Designing a minibinder against TusB

The target is TusB, a sulfurtransferase complex subunit from Oceanospirillaceae. The site combines an exposed strand near its C-terminus with neighboring helices and loops, and the binder has 77 residues. All structures and outcomes here are computed rather than measured: changes in binding reflect how a model rates each predicted interface.

Target sequence: MIVHTLFSDSPDTLSQVVAALLPGDVVLLAGDGCYQNARAKQVTPDADLFMLIEDARVRGVNDATARLISDTEWVTLTAESQQVMSWF

Starting design: SKLLIYDAKELTVTLVDKNGNIIETYDFADSGLTSEEAKKKAGYLHFLMMLEILKEQGKPEARYLSLSEIVYEFFLN

Predicted starting complex, target first:
């Protein structure tokens, strides 16, 4: 399982994530990546989609399309993964 | 754009530029640490490099400083 963490609000960067995505991988929206939550759900329909709750809160992102996770859950997800790819 | 890769099997953290070129690789496999210690240090470095990249892009998040303390406690304690 690879965790793809998206920090960018650029659609081109999201397209790069989609191109690298493998079955069983997850997508995590972090920082400005939270602004892509609706687009990420549309273009990664078969991947588990997560979003950092505090990053969403400070940006006013209220859409519940991604599963909200805490910072502790983020650390656990990273520790349990085989690889983390963070896209800026 | 940049890509930062943490690999728990190879015990590496790799920084890749927008063109796909590897800029840096930090390898913990031959560090004199146990595999568990090396995995923890690589995970911690990955997080710190993530914060540095965000700062360089003008996107410093104040809460990420407190998060680095949580990551330190989880991985290195």
């Amino acid at each position: 399982m690879i965790v793809h963490t998206l920090f960018s609000d650029s659609p081109d960067t999201l397209s790069q994530v989609v191109a690298a995505l493998l079955p069983g991988d997850v997508v995590l929206l972090a920082g400005d990546g939270c602004y892509q939550n609706a687009r990420a759900k549309q273009v990664t329909p078969d991947a588990d989609l997560f979003m950092l709750i505090e990053d969403a809160r400070v940006r006013g992102v209220n859409d519940a399309t991604a599963r909200l996770i805490s910072d502790t859950e983020w650390v656990t997800l990273t520790a349990e993964s085989q690889q983390v790819m963070s896209w800026f | 754009s940049k890509l930062l890769i943490y690999d728990a099997k190879e015990l590496t953290v790799t920084l890749v530029d927008k063109n796909g070129n590897i800029i840096e690789t930090y390898d913990f496999a031959d560090s004199g640490l146990t595999s568990e210690e090396a995995k923890k240090k690589a995970g911690y470095l990955h997080f710190l490099m993530m914060l540095e990249i965000l700062k360089e892009q003008g996107k410093p998040e104040a809460r990420y400083l407190s998060l680095s303390e949580i990551v330190y406690e989880f991985f290195l304690n």

Each mutant is compared with the working design, the best so far. Replacements are always in the binder, and the target's residues are marked as such.

1. Problem: What do D7→P, K39→R, L67→A and F74→V do to the starting design? D7, in the binder's first strand, hydrogen-bonds to target Q83, and K39 grazes target A79. In the second helix, L67 rests on target D71 and W74, and F74 on target V75 and A79. Solution: The modelled interface deteriorates sharply, and the binder cannot be placed reliably. Proline may distort the strand while the two smaller side chains give up buried surface.

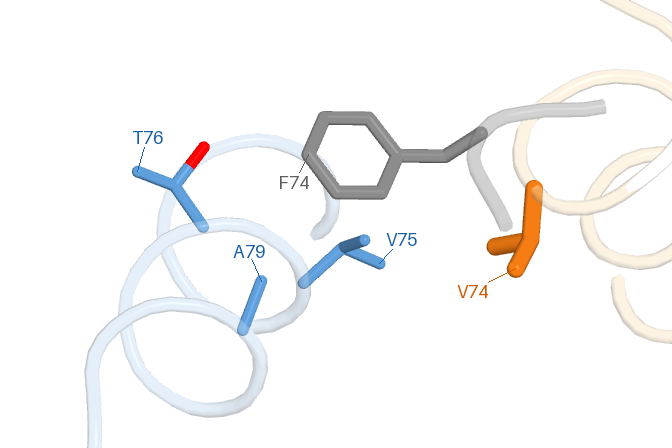
F74→V near target V75, T76 and A79, with the mutant overlaid on the earlier pose (old side chain gray, new orange, target blue). Dashes in these pictures mark polar contacts in a single prediction; the discussion ignores those that don't recur across predictions.

2. Problem: Strand residue Y6 lies against target T78 and V84, while R63, in the second helix, forms salt bridges with target D55 and D71. What follows from Y6→W and R63→L? Solution: The prediction hardly moves. W6 keeps the same packing and backbone pairing, and L63 merely leans on target D55, suggesting that the salt bridges are dispensable here.

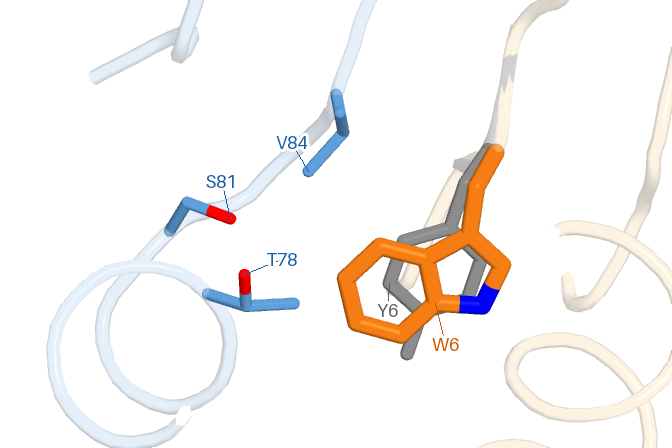
Y6→W beside target T78, S81 and V84.

3. Problem: How do E10→D, D30→P, F74→Y and L76→K fare? Of the four old residues, only F74 steadily touches the target, at V75 and A79. Solution: The modelled interface holds level. Y74 adds packing on target T76 and a hydrogen bond to target E80, but binder Q57 and Y64 each lose a hydrogen bond, which may cancel the benefit.

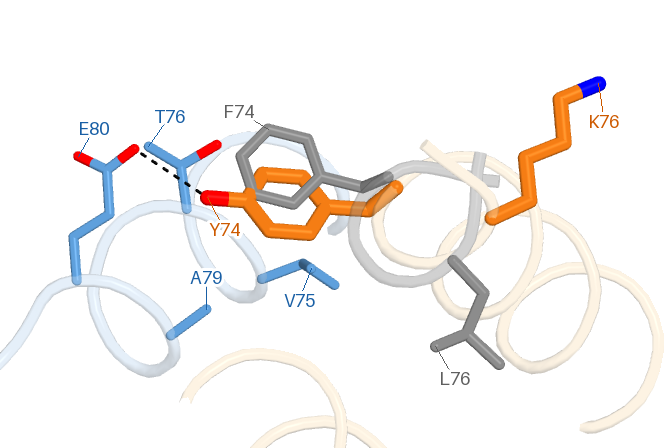
F74→Y and L76→K, with target V75, T76, A79 and E80.

4. Problem: I5, on the strand, contacts target Q83 and M85. Y64, in the second helix, packs on target F7 and hydrogen-bonds to target G31 and D55. What happens with I5→V and Y64→W? Solution: There is no clear predicted change. V5 keeps both partners, while W64 has no lasting contact. The starting design apparently depends little on that tyrosine.

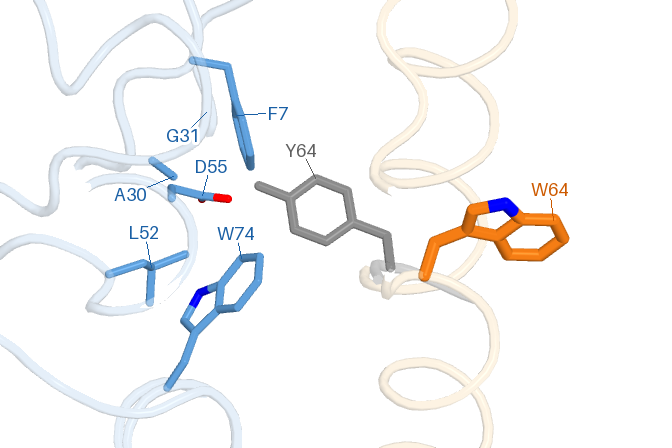
Y64→W near target F7, G31, D55 and W74.

5. Problem: What about L4→F, I5→V, L54→M and V71→I? L4 pairs its backbone with target S86, I5 touches target Q83 and M85, and V71 brushes target V75. L54, in the first helix, meets target F7 and F88. Solution: The set is predicted to destabilize the complex. F4 reaches target F88, while M54 trades that ring for target W74 and binder M50 and Q57 also leave it. Disturbed packing around the target's terminal phenylalanine is a plausible cause.

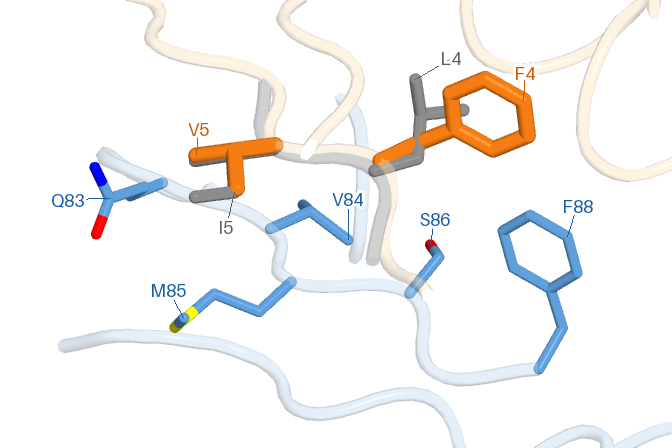
L4→F and I5→V along target Q83 to F88.

6. Problem: L3 covers target M85 and W87, and A8, just past the strand, pairs its backbone with target Q82. I53 touches target F88, and L67 target D71 and W74. What is the effect of L3→V, A8→S, I53→F and L67→Y? Solution: A predicted loss. S8 adds hydrogen bonds and Y67 reaches target V75, although binder F75 slips off target A79. The contacts offer no clear explanation, though two new rings may crowd the helices.

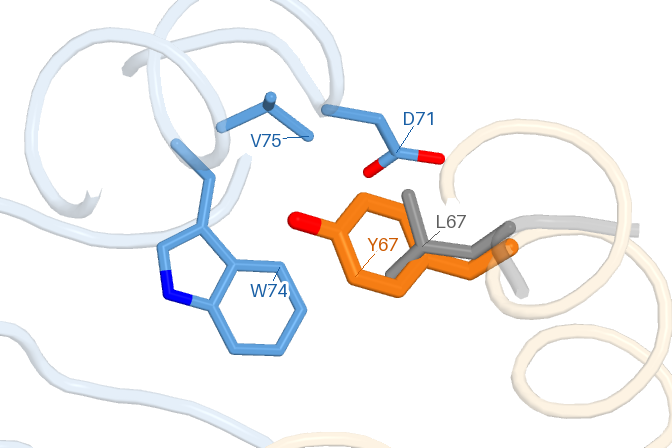
L67→Y with target D71, W74 and V75.

7. Problem: Where do I5→A, L54→A, E61→S and Y64→F lead? I5 contacts target Q83 and M85, L54 target F7 and F88, and Y64 target F7, G31 and D55. E61 sits between an attractive target R59 and a repulsive target D55. Solution: The predicted interface is about as good as before. Most of these contacts vanish, but binder L51 and I70 settle onto target W74 and V75, perhaps compensating.

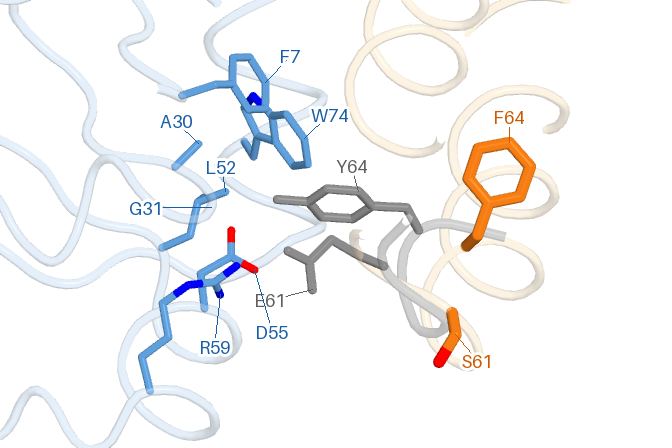
Y64→F and E61→S near target F7, D55 and R59.

8. Problem: K9 skims target Q82, and L67 packs on target D71 and W74. Neither E10 nor G43, in the first helix, makes steady contact. How does the complex respond to K9→T, E10→K, G43→Y and L67→V? Solution: The modelled interface improves, and this mutant becomes the working design. Y43 packs on target T78 and A79 and hydrogen-bonds to the threonine, while V67 keeps leucine's partners. Filling the space beside glycine is the likeliest benefit, though four replacements share the result.

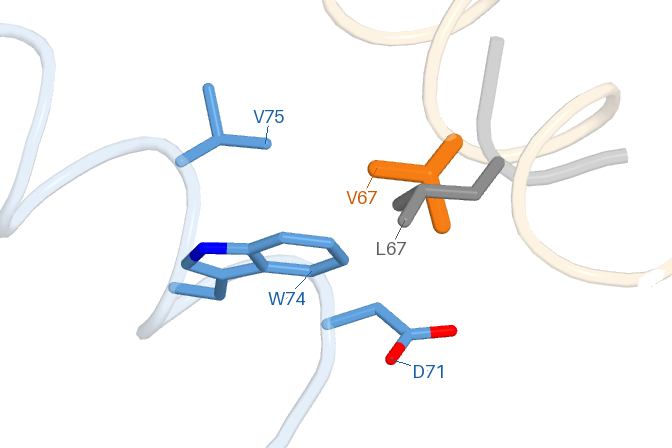
L67→V against target D71, W74 and V75.

9. Problem: What comes of A8→T, T9→L, R63→K and V67→R? A8 and, faintly, T9 touch target Q82. R63 bridges target D55 and D71, and V67 sits on target D71 and W74. Solution: Predicted binding weakens. R67 takes over both salt bridges, K63 shifts to target V58, and binder Y43 loses its hydrogen bond. A charged side chain may be a poor match beside the target's tryptophan.

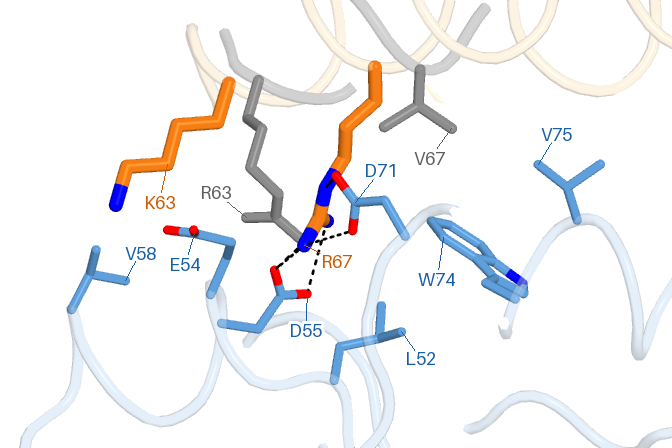
V67→R and R63→K among target D55, V58, D71 and W74.

10. Problem: Y43 engages target T78 and A79, while Y64 now contacts target F7, G31, L52, D55 and W74. What do Y43→G and Y64→R bring? Solution: The modelled interface deteriorates. G43 loses its hold, and R64 exchanges aromatic packing for salt bridges with target D55 and D71. This fits a useful role for Y43, without separating the two replacements.

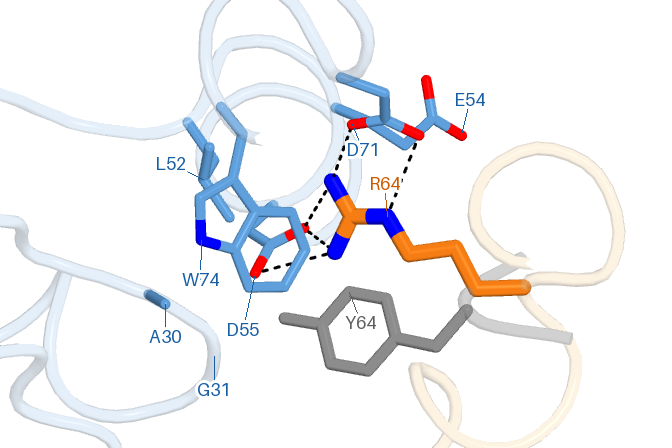
Y64→R near target E54, D55, D71 and W74.

11. Problem: What if L3→W, L4→Q, I53→W and L54→M are combined? L3 and L4 run along target M85 to W87. I53 and L54 both touch target F88, and L54 also target F7. Solution: A large predicted loss follows. W3 loses target M85, while Q4 and W53 touch target F88 and M54 leaves it. As in mutant 5, rearrangement around that ring may be costly.

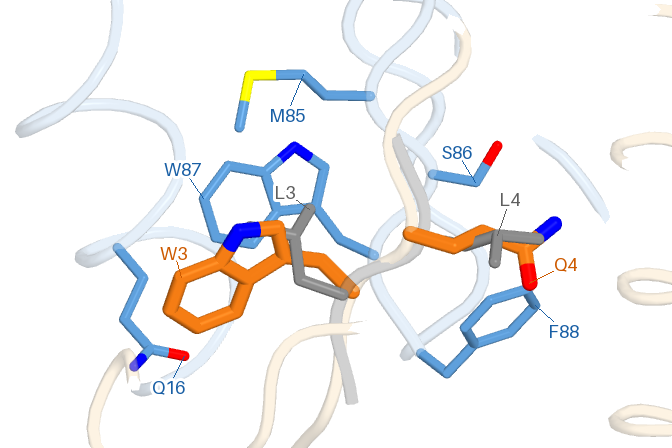
L3→W and L4→Q beside target M85, S86, W87 and F88.

12. Problem: E61 pairs with target R59 but lies near target D55, and R63 pairs with target D55 and D71. How do E61→R and R63→K compare? Solution: Predicted stability is essentially unchanged. K63 preserves both salt bridges and R61 finds no partner. Losing an attraction and a repulsion together probably evens out.

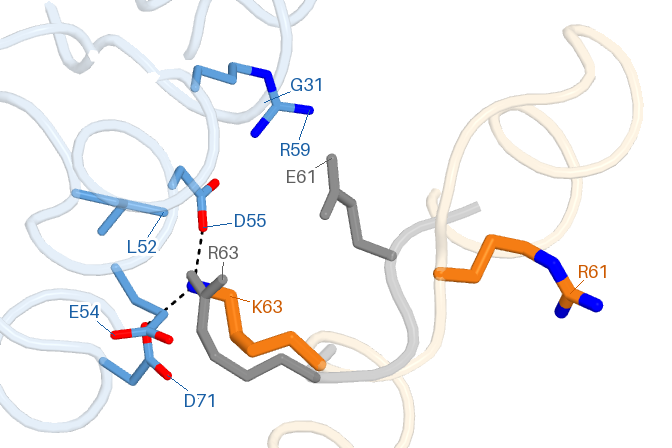
R63→K and E61→R near target D55, R59 and D71.

13. Problem: What results from H46→L, I53→Y, E61→N and Y64→L? H46, in the first helix, touches target V84 and hydrogen-bonds to target S86. I53 meets target F88, E61 target R59, and Y64 the patch around target F7 and D55. Solution: They are predicted to destabilize the complex. L46 cannot make the hydrogen bond, and N61 and L64 lose contact. Y53 spans target F7 and F88, possibly displacing binder M50 and L54, which both leave the latter.

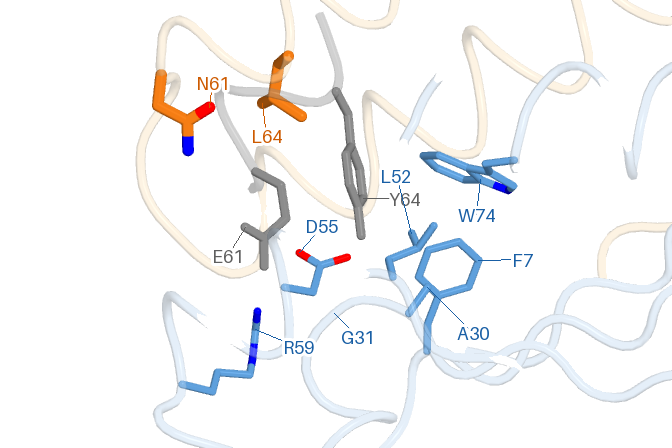
Y64→L and E61→N near target F7, D55 and R59.

14. Problem: L4 and A8 pair with target S86 and Q82. Q57 hydrogen-bonds to the backbone of target F88, and loop residue K59 forms a salt bridge with target D32. What is predicted for L4→R, A8→K, Q57→L and K59→L? Solution: The modelled interface deteriorates severely. Backbone pairing survives, but neither leucine can keep the old polar link. R4 lies against target F88 as binder M50 and L54 withdraw, again suggesting disruption there.

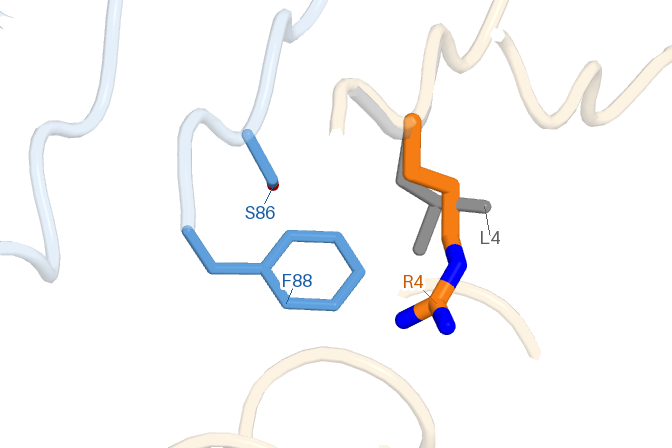
L4→R beside target S86 and F88.

15. Problem: I53 packs on target F88, and in this working design F74 has no steady partner. What happens with I53→V and F74→Y? Solution: The pair is predicted to stabilize the complex and is carried forward. The smaller V53 still reaches target F88, and Y74 packs on target V75 and A79 and hydrogen-bonds to target E80. F74→Y also appeared in the neutral mutant 3, so any benefit may depend on context, or the gain may come from valine.

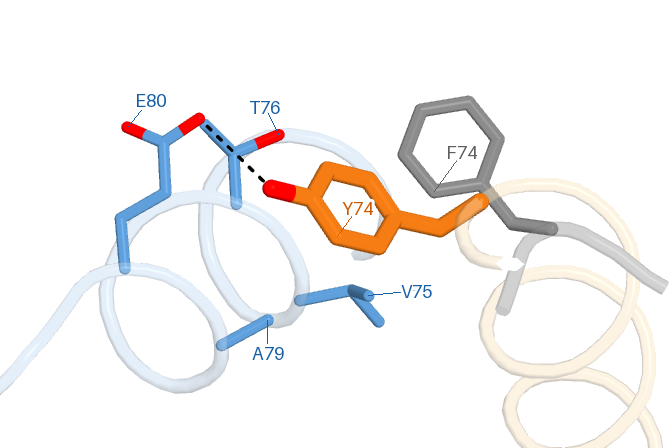
F74→Y with target V75, T76, A79 and E80.

16. Problem: How does the design take Y43→K, Q57→E, E61→T and V71→A? Y43 lies on target T78 and A79, Q57 just reaches target F88, E61 pairs with target R59, and V71 packs on target V75. Solution: The predicted loss is large. K43 keeps target A79 but loses target T78, E57 and T61 have no steady contacts, and A71 scarcely reaches its partner. Removing the ring at 43 is a leading suspect, consistent with mutant 10.

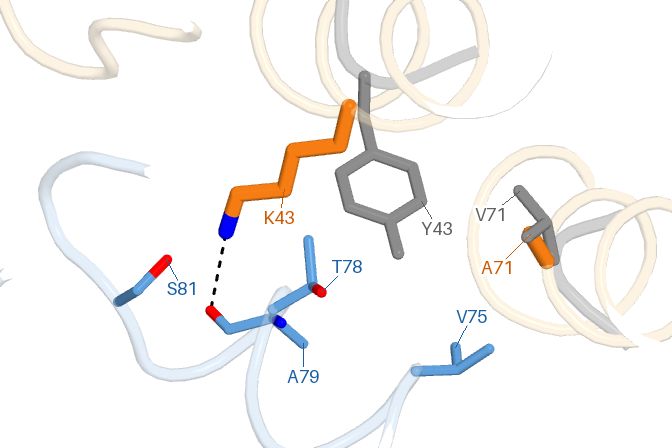
Y43→K and V71→A near target V75, T78 and A79.

17. Problem: Y6 packs and pairs with target V84, which H46 now only grazes. N21 has no steady contact, and V71 rests on target V75. What do Y6→M, N21→K, H46→N and V71→A yield? Solution: A predicted gain, making this the working design. M6 adds target Q83, N46 packs on target V84, and binder Y43 now hydrogen-bonds to the backbone of target A79 and S81. Slimmer neighbors may let that tyrosine settle better. V71→A, shared with mutant 16, seems tolerable.

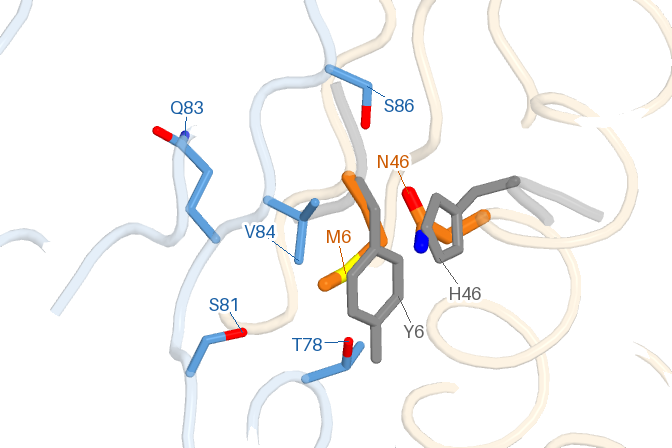
Y6→M and H46→N around target Q83, V84 and S86.

18. Problem: What follows I5→L, L54→F, I70→L and F75→D? I5 touches target Q83 and M85, and L54 target F7 and F88. In the second helix, I70 contacts target D71 and V75, and F75 target V75 and A79. Solution: The modelled complex is strongly destabilized. L5 loses target M85, F54 swaps target F88 for target W74, L70 loses target V75, and D75 has no steady contact. A carboxylate in place of a ring probably suits this nonpolar patch badly.

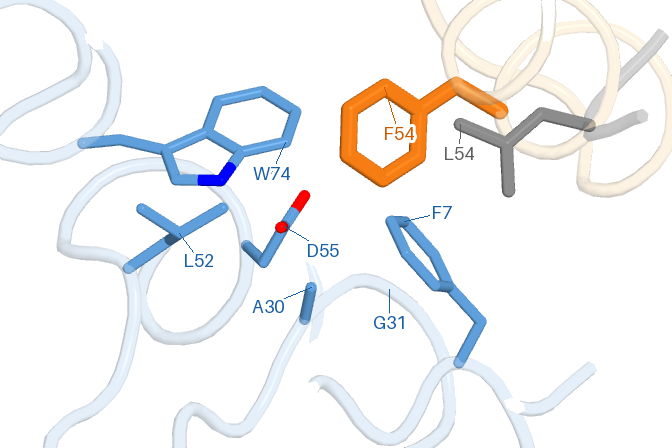
L54→F near target F7, L52 and W74, with the old binder overlaid on the new pose.

The best design overall is mutant 17, which also carries the replacements from mutants 8 and 15. Its interface is confidently modelled and predicted to be far better than the starting one.

Final design: SKLLIMDATKLTVTLVDKNGKIIETYDFADSGLTSEEAKKKAYYLNFLMMLEVLKEQGKPEARYLSVSEIAYEYFLN

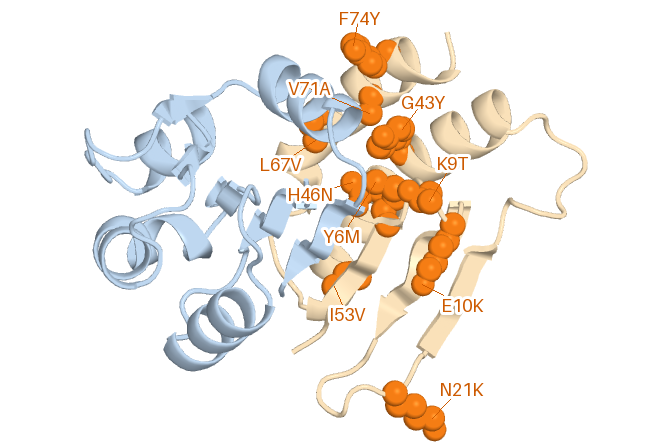
The final complex, target pale blue and binder pale orange, with side chains that differ from the start as orange spheres.

What does TusB want from a binder? Since replacements come in groups, these preferences are inferences. The predictions favor an intact strand at binder positions 2 to 8, paired with target Q82 to F88. They favor keeping L3, L4 and A8 and avoiding proline, while position 5 accepts smaller side chains and position 6 suits methionine.

In the first helix, they favor tyrosine at 43 against target T78 and A79, F47 on target W74, and M50, V53 and L54 around target F88, with F7 of the target alongside. Every mutant with a ring at 53, or a longer or bulkier residue at 54, has a predicted loss.

In the second helix, they favor a compact nonpolar residue such as valine at 67, and aromatic residues at 74 and 75 over target V75 and A79. Positions 61 and 63 appear forgiving, as does 64 in the starting design. Above all, the predictions argue against trading the packing at 43, 67 or 75 for charge, even when new salt bridges form.